Side-chain changes in a minibinder against UreD

The starting design is an 80-residue minibinder that lays its second strand alongside a strand of the target, the urease accessory protein UreD from Alcanivorax borkumensis. All structures and binding outcomes here are computational estimates, and none has been measured.

Target sequence: MSVEKPVAAGRQNSKATGRHKGWQAKLHMQLECAITGRGMKTVMAELHHYGPLRVQRPFYPEQDTAHIYLLHPPGGVVGGDGLDISITASSQAHGLLTTPGATKFYRSAGQTAHVSQTLTVQAGGTLEWFPQENIFFPGARVQMDTRIDLHGDAHFMGWEISCLGRPVNSEVFHEGKIDARFRISRDRKPLLIERLKVDQPSHLNAASGLRNFPMQAIFVATGSNEELLEQARECIEKQATDMPCGLTLIDDILVMRVLGTRCEKIQALMLPVWQLLRQATLNKPAVIPRIWNT

Starting binder sequence: SKYLELIIEDGDNRNRVYFDEEVMKKGGVNPAESSYEVSSKEVILSFLEKALKDIDPKALKSLKSAVRKSDGKVRLRLRD

This is the structural model for those sequences.
């Protein structure tokens, strides 16, 4: 079984040969702590990338935490494209990563787009991962793997939001294949394994999965406990939402799952839980990225 | 400009922290040196105590613990 190798140093579109080879993008980012006479600041100590992926310069709306925008390819992702993101937060580093807009996965002519996101947090480090939603157009073929590798007392908070079809256009994901995995381990021990797999219409209806909702979200936060789980449930109850929502605790990880139809409503439901847990586990108030309101 | 780089390795974990010239001086390391590198836990713990006690006591506690727990390489070196 031969796999077509990615094209290094960017994407090649070989229309002249009658073959389509997707672009390849790689990003390696290392976040490290710099301690100055004026205090602590997280810096982007290493950044290596190629292909159609950009990273904006870090900014510091809360002084020490680095806020970083990842700019996914503006033309979206098609079959045959590859995206490989590797981000590491070192001891004492604290990064918050987000995207300014949704990532779009277009109809495939037969090839699969591959997305690999590896988020490593060293002992004493903190990483927050809040990308905007992934939109899977009907006919998209995508294999996505998100791995969160924690060491020691590392902290992680983040979400993954998936939208099947374009519900604002009454567009249903009636064809295509999605296999998206979301995994957390600590010290190489698996703690959470989640999978969104849709490769036939019956997978959209399944009671254990999407239950005919076009959107699914998972939010996770380490450093939680039963008391915080109860507080988070009370927070959700006060919102009186009609979206199916469940909260559980696995080890020290609070896990919140939401099904819905609109991204902004899902984010609005998860946001107060993030604010609660950020204050409780990091002793820092949440600073909402301004680009989430554009 | 010159800075110190602290590297702490423990199994598969690798942690780096940087200290600017002001912190370096507080810890007793002269930025004018042409080179500086130490791998002694005792020396590194002493540096951390002097450099951080008045700047960031929380980071001091965390870094001392990481250095003490390390079963691999620790290294404090001058970089440009």
């Amino acid at each position: 079984m031969s796999v077509e190798k990615p094209v290094a140093a960017g994407r090649q579109n070989s229309k002249a040969t009658g073959r389509h080879k997707g672009w390849q993008a790689k990003l390696h980012m290392q976040l490290e702590c710099a301690i100055t006479g004026r205090g602590m600041k997280t810096v982007m100590a290493e950044l290596h990338h190629y292909g159609p992926l950009r990273v904006q310069r870090p900014f510091y709306p809360e002084q020490d935490t680095a806020h970083i925008y990842l700019l996914h390819p503006p033309g979206g992702v098609v079959g045959g494209d590859g995206l490989d993101i590797s981000i590491t937060a070192s001891s004492q580093a604290h990064g918050l990563l987000t995207t300014p807009g949704a990532t779009k996965f277009y109809r495939s002519a037969g090839q699969t787009a591959h997305v690999s996101q590896t988020l490593t947090v060293q002992a004493g480090g903190t990483l927050e991962w809040f990308p905007q939603e992934n939109i899977f157009f009907p006919g998209a073929r995508v294999q996505m793997d998100t791995r969160i590798d924690l060491h020691g007392d590392a902290h992680f908070m983040g979400w993954e939001i998936s939208c099947l079809g374009r519900p604002v256009n009454s567009e249903v994901f009636h064809e295509g294949k999605i296999d998206a995995r979301f995994r957390i381990s600590r010290d190489r021990k698996p703690l959470l394994i989640e999978r969104l797999k849709v490769d036939q219409p019956s997978h959209l209806n399944a009671a254990s999965g999407l239950r005919n909702f076009p959107m699914q979200a998972i939010f996770v936060a380490t450093g939680s406990n039963e008391e915080l789980l109860e507080q988070a449930r009370e927070c959700i109850e006060k919102q009186a939402t009609d979206m199916p929502c469940g909260l559980t605790l696995i080890d020290d990880i609070l896990v919140m799952r939401v099904l819905g139809t609109r991204c902004e409503k899902i984010q609005a439901l998860m946001l107060p839980v993030w604010q609660l847990l950020r204050q409780a586990t990091l002793n820092k108030p949440a600073v909402i990225p301004r680009i989430w309101n554009t | 400009s010159k800075y110190l780089e602290l590297i702490i390795e423990d199994g598969d974990n690798r942690n780096r922290v940087y200290f600017d010239e002001e912190v370096m001086k507080k810890g007793g390391v002269n930025p004018a040196e042409s080179s500086y590198e130490v791998s002694s836990k005792e020396v590194i713990l002493s540096f951390l105590e002097k450099a951080l006690k008045d700047i960031d006591p929380k980071a001091l506690k965390s870094l001392k613990s990481a250095v003490r727990k390390s079963d691999g390489k620790v290294r404090l070196r001058l970089r440009d």

The binder's Tyr18 and Asp20 make backbone hydrogen bonds with the target's Cys33 and Ile35, while its Val17, Phe19, Val23 and Leu52 gather around Ile35. Binder Arg16 forms salt bridges with target Glu32 and Glu46, and the binder's third helix rests against target Gln92. Each round makes substitutions in the parent, the best design so far, and is judged against it.

Round 1 changes asparagine 13 to serine, glutamate 22 to leucine, valine 23 to lysine and leucine 63 to alanine. In the parent, position 13 touches the target's Gln122 and His151, 22 touches Gly37, 23 touches Ile35 and Thr36, and 63 touches Gln92. The variant underperforms in silico and is dropped. It cannot be placed reliably, though a charged lysine beside the target's nonpolar Ile35 is one plausible liability.

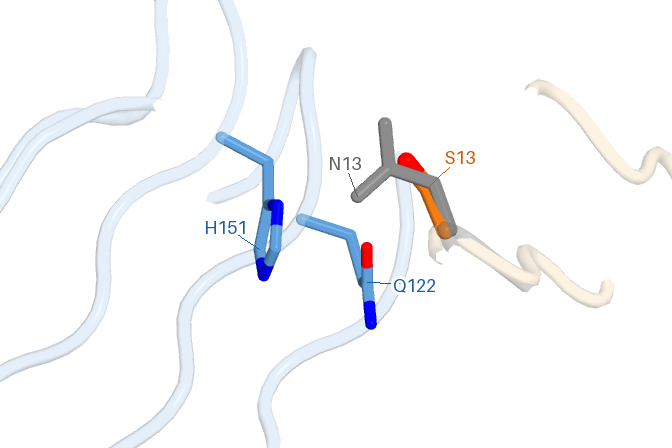
Asparagine 13 to serine, overlaid on the parent's pose near target Gln122 and His151, with the old side chain gray, the new one orange and target residues blue. Here and below, any dashes link polar atoms that lie close in one sampled model; the text counts only contacts that most of the models share.

Round 2 converts serine 1 to glycine and tyrosine 18 to arginine. The serine has no lasting contact, whereas the tyrosine hydrogen-bonds to the target's Glu32 and lies against Ala34 and Ala45. This pair is expected to enhance affinity greatly, and the variant becomes the parent. Binder Arg18 keeps the strand pairing and adds a salt bridge to target Glu32. Since the glycine stays clear of the target, that charge pairing is the likelier cause, although some packing on Ile35 is lost and binder Glu5 now sits near the like-charged Glu32.

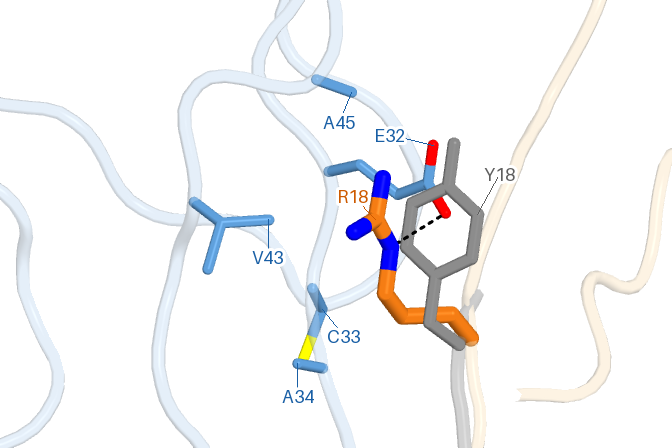
Tyrosine 18 to arginine, with target Glu32, Cys33, Ala34, Val43 and Ala45.

In round 3, arginine 18 goes to lysine, aspartate 20 to glutamate, glycine 28 to aspartate and lysine 50 to glutamate. The arginine bridges to target Glu32, the aspartate contacts Ile35 and Thr36, and the other two lie off the interface. The design underperforms badly in silico and is discarded, with no dependable pose. Preserving the charges at 18 and 20 is not enough here, perhaps because shape matters or because the added acids are unfavorable.

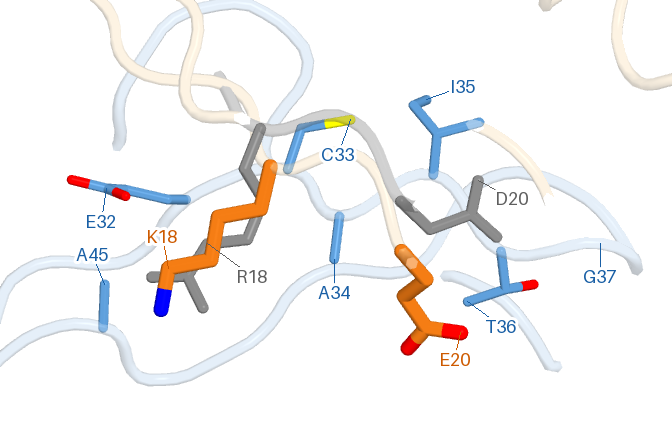
Arginine 18 to lysine and aspartate 20 to glutamate, with target Glu32 through Gly37.

Round 4 takes glutamate 5 to lysine, aspartate 20 to isoleucine and glutamate 22 to arginine, at positions facing the target's Glu32, Ile35 and Thr36, and Gly37, respectively. A large reduction in affinity is expected, so the parent stays. Binder Lys5 gains a salt bridge to Glu32, but the pose shifts, Arg22 only grazes Gly37, and Asn15 loses its hydrogen bond to target Ser91. These disturbances seem to outweigh the new charge pair.

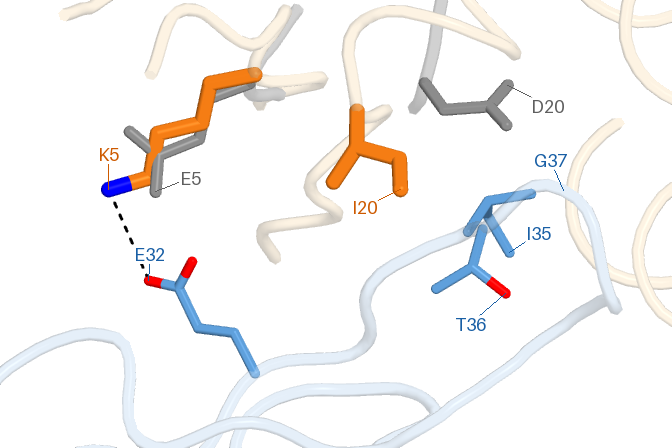
Aspartate 20 to isoleucine and glutamate 5 to lysine, with target Glu32, Ile35, Thr36 and Gly37.

Round 5 combines glutamate 5 to glycine, arginine 14 to methionine, valine 17 to leucine and glutamate 22 to isoleucine. Positions 5 and 22 lie by the target's Glu32 and Gly37, the arginine skims Ser90 and Gln122, and the valine sits against Cys33 and Ile35. In silico the variant falls far short of the parent and is set aside. Its placement is uncertain, but glycine and leucine may support the binder's strands less well than the residues they replace.

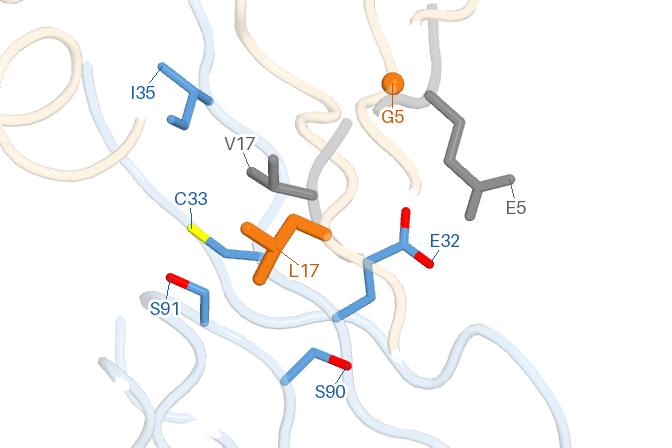
Valine 17 to leucine and glutamate 5 to glycine, overlaid on the parent's pose near target Glu32, Cys33 and Ile35.

Round 6 changes arginine 14 to alanine and leucine 63 to phenylalanine. The arginine lightly touches target Ser90 and Gln122, and the leucine brushes Ile35 and Ser91. The substitutions are expected to reduce affinity and are not kept. Binder Phe63 rests on target Gln92 and packing around Ile35 returns, so the contacts do not explain the decline.

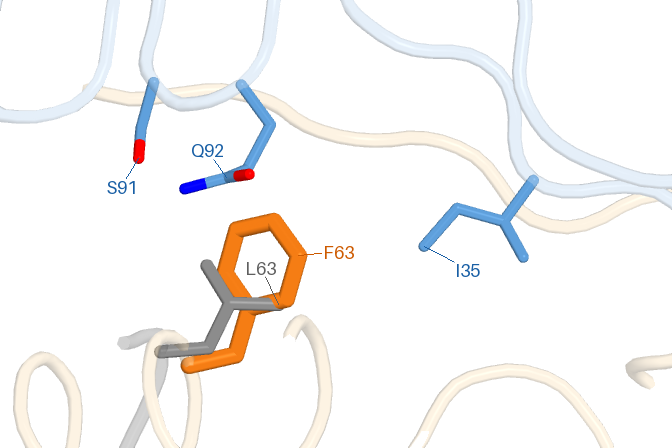
Leucine 63 to phenylalanine, with target Ile35, Ser91 and Gln92.

Round 7 pairs arginine 18 to methionine with alanine 59 to valine. The arginine holds target Glu32, while the alanine only just reaches Ile35, Met40 and Gln92. The result underperforms in silico, leaving the parent in place. Binder Val59 fits against target Met40 and Gln92, but Met18, though still paired with the target strand, cannot form the salt bridge. That loss probably dominates.

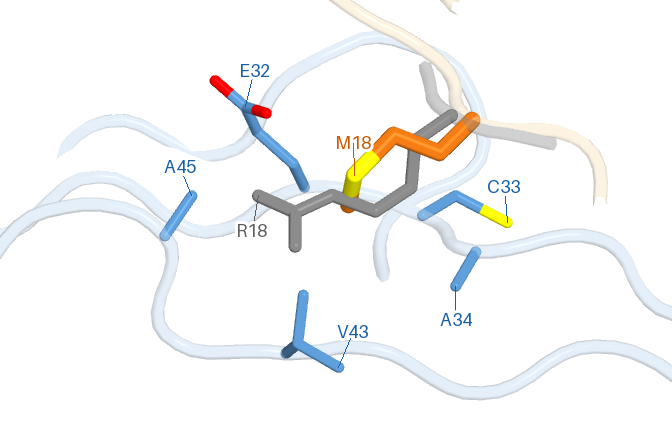
Arginine 18 to methionine, with target Glu32, Cys33, Ala34, Val43 and Ala45.

Round 8 brings arginine 14 to aspartate, valine 17 to alanine, leucine 52 to phenylalanine and leucine 63 to isoleucine. The valine contacts target Cys33 and Ile35; the arginine is loosely near Ser90 and Gln122, and both leucines graze Ile35. Reduced affinity is expected, and the set is dropped. Binder Phe52 and Ile63 settle on target Ile35 and Gln92, but Ala17 no longer reaches Ile35, which may leave a gap in the nonpolar contact.

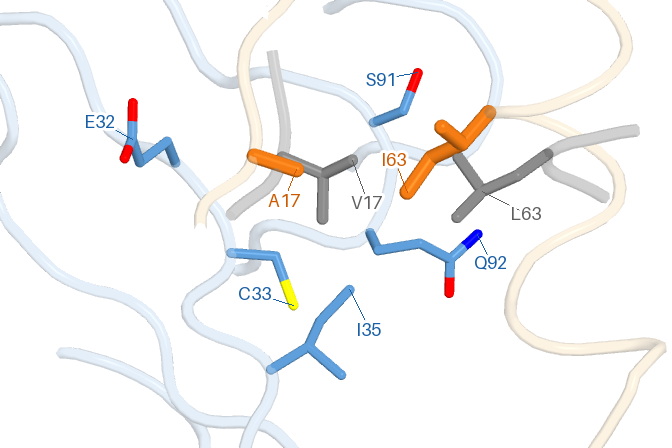
Valine 17 to alanine and leucine 63 to isoleucine, with target Glu32, Cys33, Ile35, Ser91 and Gln92.

In round 9, aspartate 20, next to target Ile35 and Thr36, goes to asparagine, and alanine 59, near Met40 and Gln92, to glutamine. The variant underperforms by a wide margin in silico and is discarded. No reliable pose emerges. The aspartate's charge may matter, or a long polar glutamine may fit poorly beside Met40.

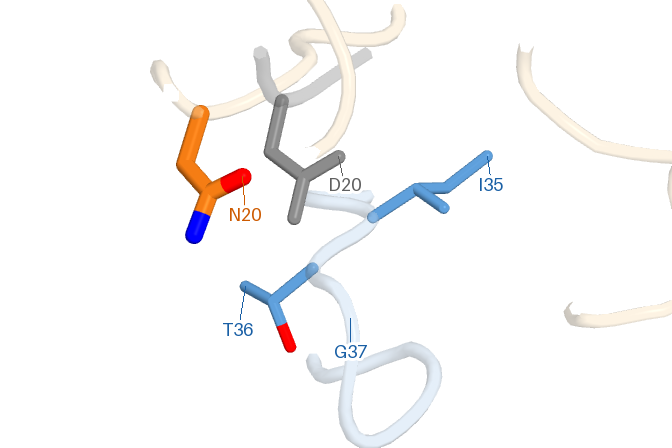
Aspartate 20 to asparagine, with target Ile35, Thr36 and Gly37.

Round 10 changes arginine 16 to leucine, aspartate 20 to arginine, glutamate 22 to arginine and serine 62 to asparagine. Position 16 bridges to target Glu46, 20 and 22 line the stretch from Ile35 to Gly37, and 62 hydrogen-bonds to Gln92. These are expected to reduce affinity sharply, and the parent stands. The binding position is unresolved, but leucine cannot form a salt bridge, and the two charge reversals may add to the cost.

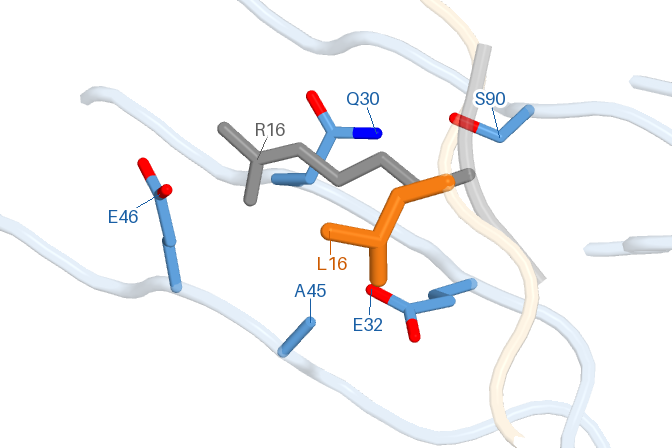
Arginine 16 to leucine, overlaid on the parent's pose near target Gln30, Glu32, Glu46 and Ser90.

Round 11 converts arginine 16 to glutamine and serine 62 to lysine, replacing the partners of target Glu46 and Gln92. The design underperforms in silico and is not retained. Binder Gln16 hydrogen-bonds to target Gln30 and Glu32 but forfeits the Glu46 salt bridge, while Lys62 scarcely meets Gln92 and Asn15 loses its bond to Ser91. The new neutral bonds apparently do not compensate.

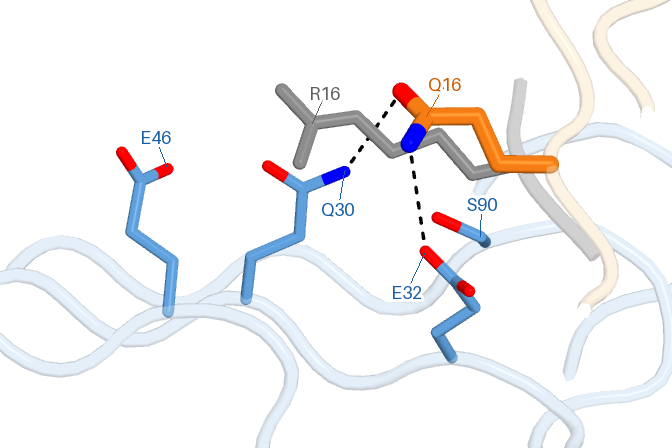
Arginine 16 to glutamine, with target Gln30, Glu32, Glu46 and Ser90.

Round 12 takes arginine 14 to lysine, alanine 59 to valine and leucine 60 to alanine. Position 14 skims target Ser90 and Gln122, 59 lightly touches Ile35, Met40 and Gln92, and 60 has no stable contact. The variant strongly outperforms the parent in silico and replaces it. Binder Val59 nestles against Met40 and Gln92, Val23 and Leu52 regain Ile35, and Asp20 again hydrogen-bonds to the Gly37 backbone. Better filling by valine, this time with Arg18 intact, is a likely contributor, though the other substitutions may share the credit.

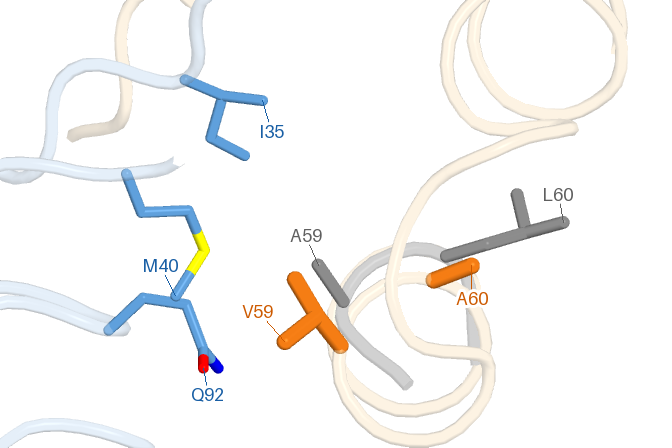
Alanine 59 to valine and leucine 60 to alanine, with target Ile35, Met40 and Gln92.

Round 13 combines glutamate 5 to glutamine, isoleucine 44 to valine, alanine 66 to leucine and serine 70 to alanine. Only the glutamate is in steady contact, pressed against the like-charged target Glu32. The set is expected to enhance affinity and is carried forward as the parent. Binder Gln5 hydrogen-bonds to Glu32, Leu66 reaches target Ala123, and Leu63 settles on Gln92. Both the relief of repulsion and the added packing may help, although removing the acid did not rescue rounds 4 and 5.

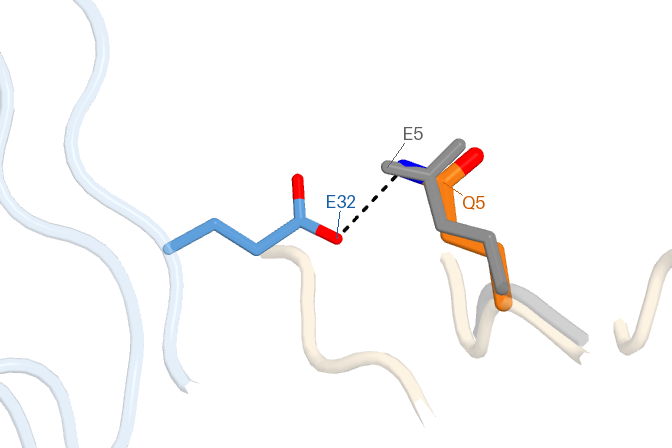
Glutamate 5 to glutamine, with target Glu32.

Round 14 changes asparagine 15 to alanine, arginine 18 to tyrosine, valine 23 to phenylalanine and valine 59 to leucine. The asparagine hydrogen-bonds to the backbone of target Ser91 and Ala123, and the arginine bridges to Glu32. The valines contact Ile35 and Thr36, and Met40 and Gln92, respectively. The design underperforms severely in silico and is dropped. It has no trustworthy pose, perhaps because polar anchors are removed while two packed side chains grow.

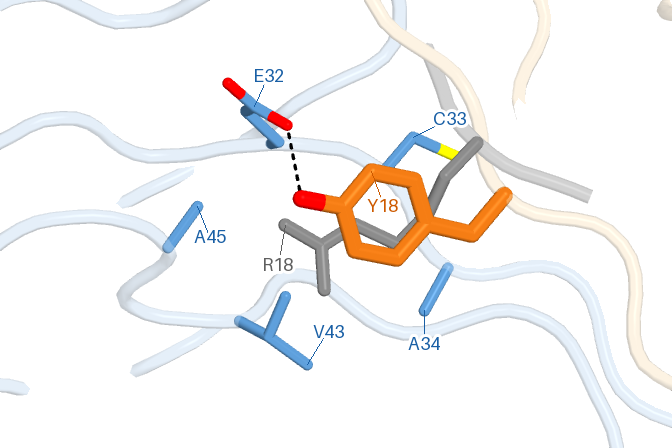
Arginine 18 to tyrosine, with target Glu32, Cys33, Ala34, Val43 and Ala45.

In round 15, valine 17, against target Ile35 and Ser91, and arginine 18, paired with Glu32, both go to phenylalanine. Affinity is expected to be greatly reduced, and neither is kept. Binder Phe17 trades Ile35 for Cys33 and Gln92, while Phe18 covers target Ala34, Val43 and Ala45. The extra nonpolar contact seems a poor exchange, since Glu32 loses its bonds to both positions 18 and 5.

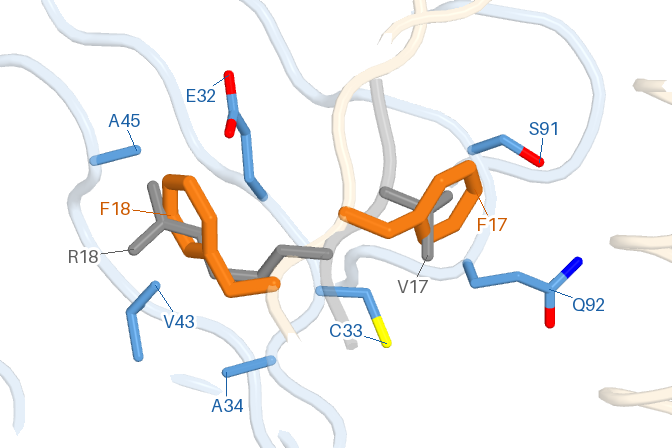
Arginine 18 and valine 17 to phenylalanine, with target Glu32, Cys33, Ala34, Val43, Ala45, Ser91 and Gln92.

Round 16 converts arginine 18 to glutamate and leucine 63 to methionine, at positions touching target Glu32 and Gln92. The variant underperforms heavily in silico, so the parent remains. Binder Met63 reaches Ile35 as well as Gln92, but Glu18 places a negative charge beside Glu32, and Gln5 loses its hydrogen bond there. Repulsion in place of attraction is the probable cause.

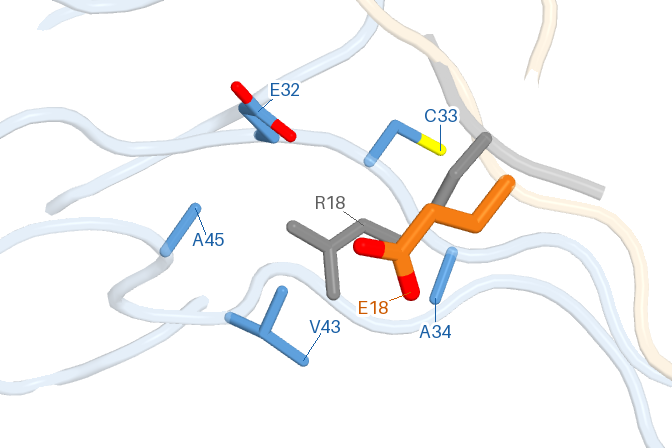
Arginine 18 to glutamate, with target Glu32, Cys33, Ala34, Val43 and Ala45.

Round 17 brings arginine 16 to lysine, valine 17 to phenylalanine and glutamate 22 to lysine. The arginine bridges to target Glu32 and Glu46, the valine contacts Ile35 and Ser91, and the glutamate rests on Gly37. A steep reduction in affinity is expected, and the variant is discarded. Binder Lys16 keeps the bridge to Glu46 but not to Glu32, and Lys22 still touches Gly37. Phe17 again leaves Ile35, and its bulk may be why Leu63 and Leu66 lose contact with the target.

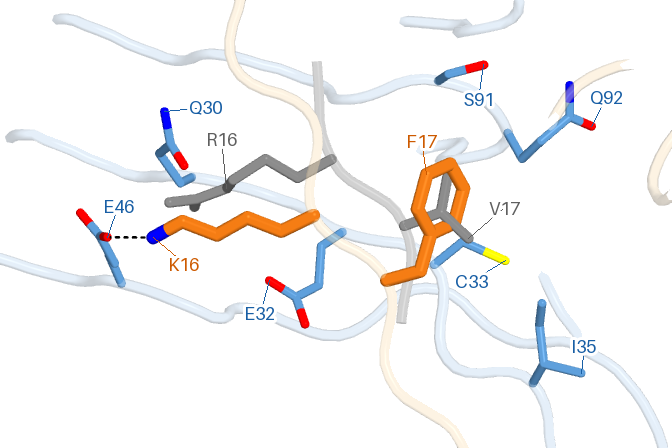
Arginine 16 to lysine and valine 17 to phenylalanine, with target Glu32, Cys33, Ile35, Glu46, Ser91 and Gln92.

The best design overall is that of round 13, which also carries the substitutions of rounds 2 and 12. It far outperforms the starting design in silico, and its interface is predicted with confidence.

Final binder sequence: GKYLQLIIEDGDNKNRVRFDEEVMKKGGVNPAESSYEVSSKEVVLSFLEKALKDIDPKVAKSLKSLVRKADGKVRLRLRD

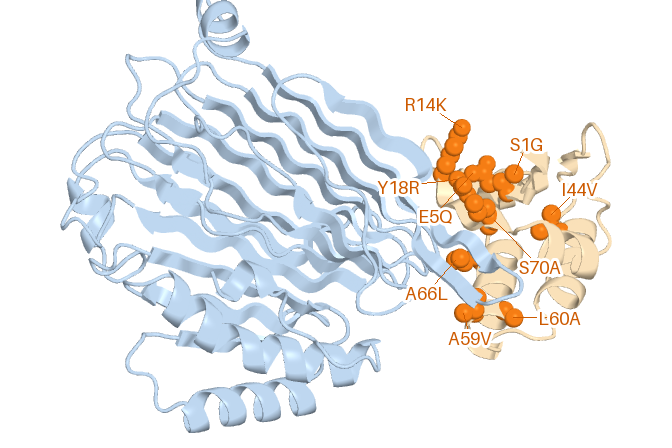
The final complex, with the target pale blue, the binder pale orange and side chains that differ from the start as orange spheres.

The predictions favor a binder that pairs its backbone with the target's Cys33 and Ile35 and answers the acidic Glu32 and Glu46 with arginines at 16 and 18, supported by a neutral glutamine at 5. They favor valines at 17 and 23 and Phe19 around target Ile35, valine at 59 against Met40, and leucines at 63 and 66 against Gln92 and Ala123. Binder Asn15, Asp20 and Ser62 supply hydrogen bonds to the target's loops.

The predictions disfavor an acidic or nonpolar residue at 18, a much smaller or larger side chain at 17, and replacement of Arg16, Asp20 or Glu22, even where the charge is preserved. Because every round changes several residues together, these preferences are inferred from patterns, and no single substitution is tested alone.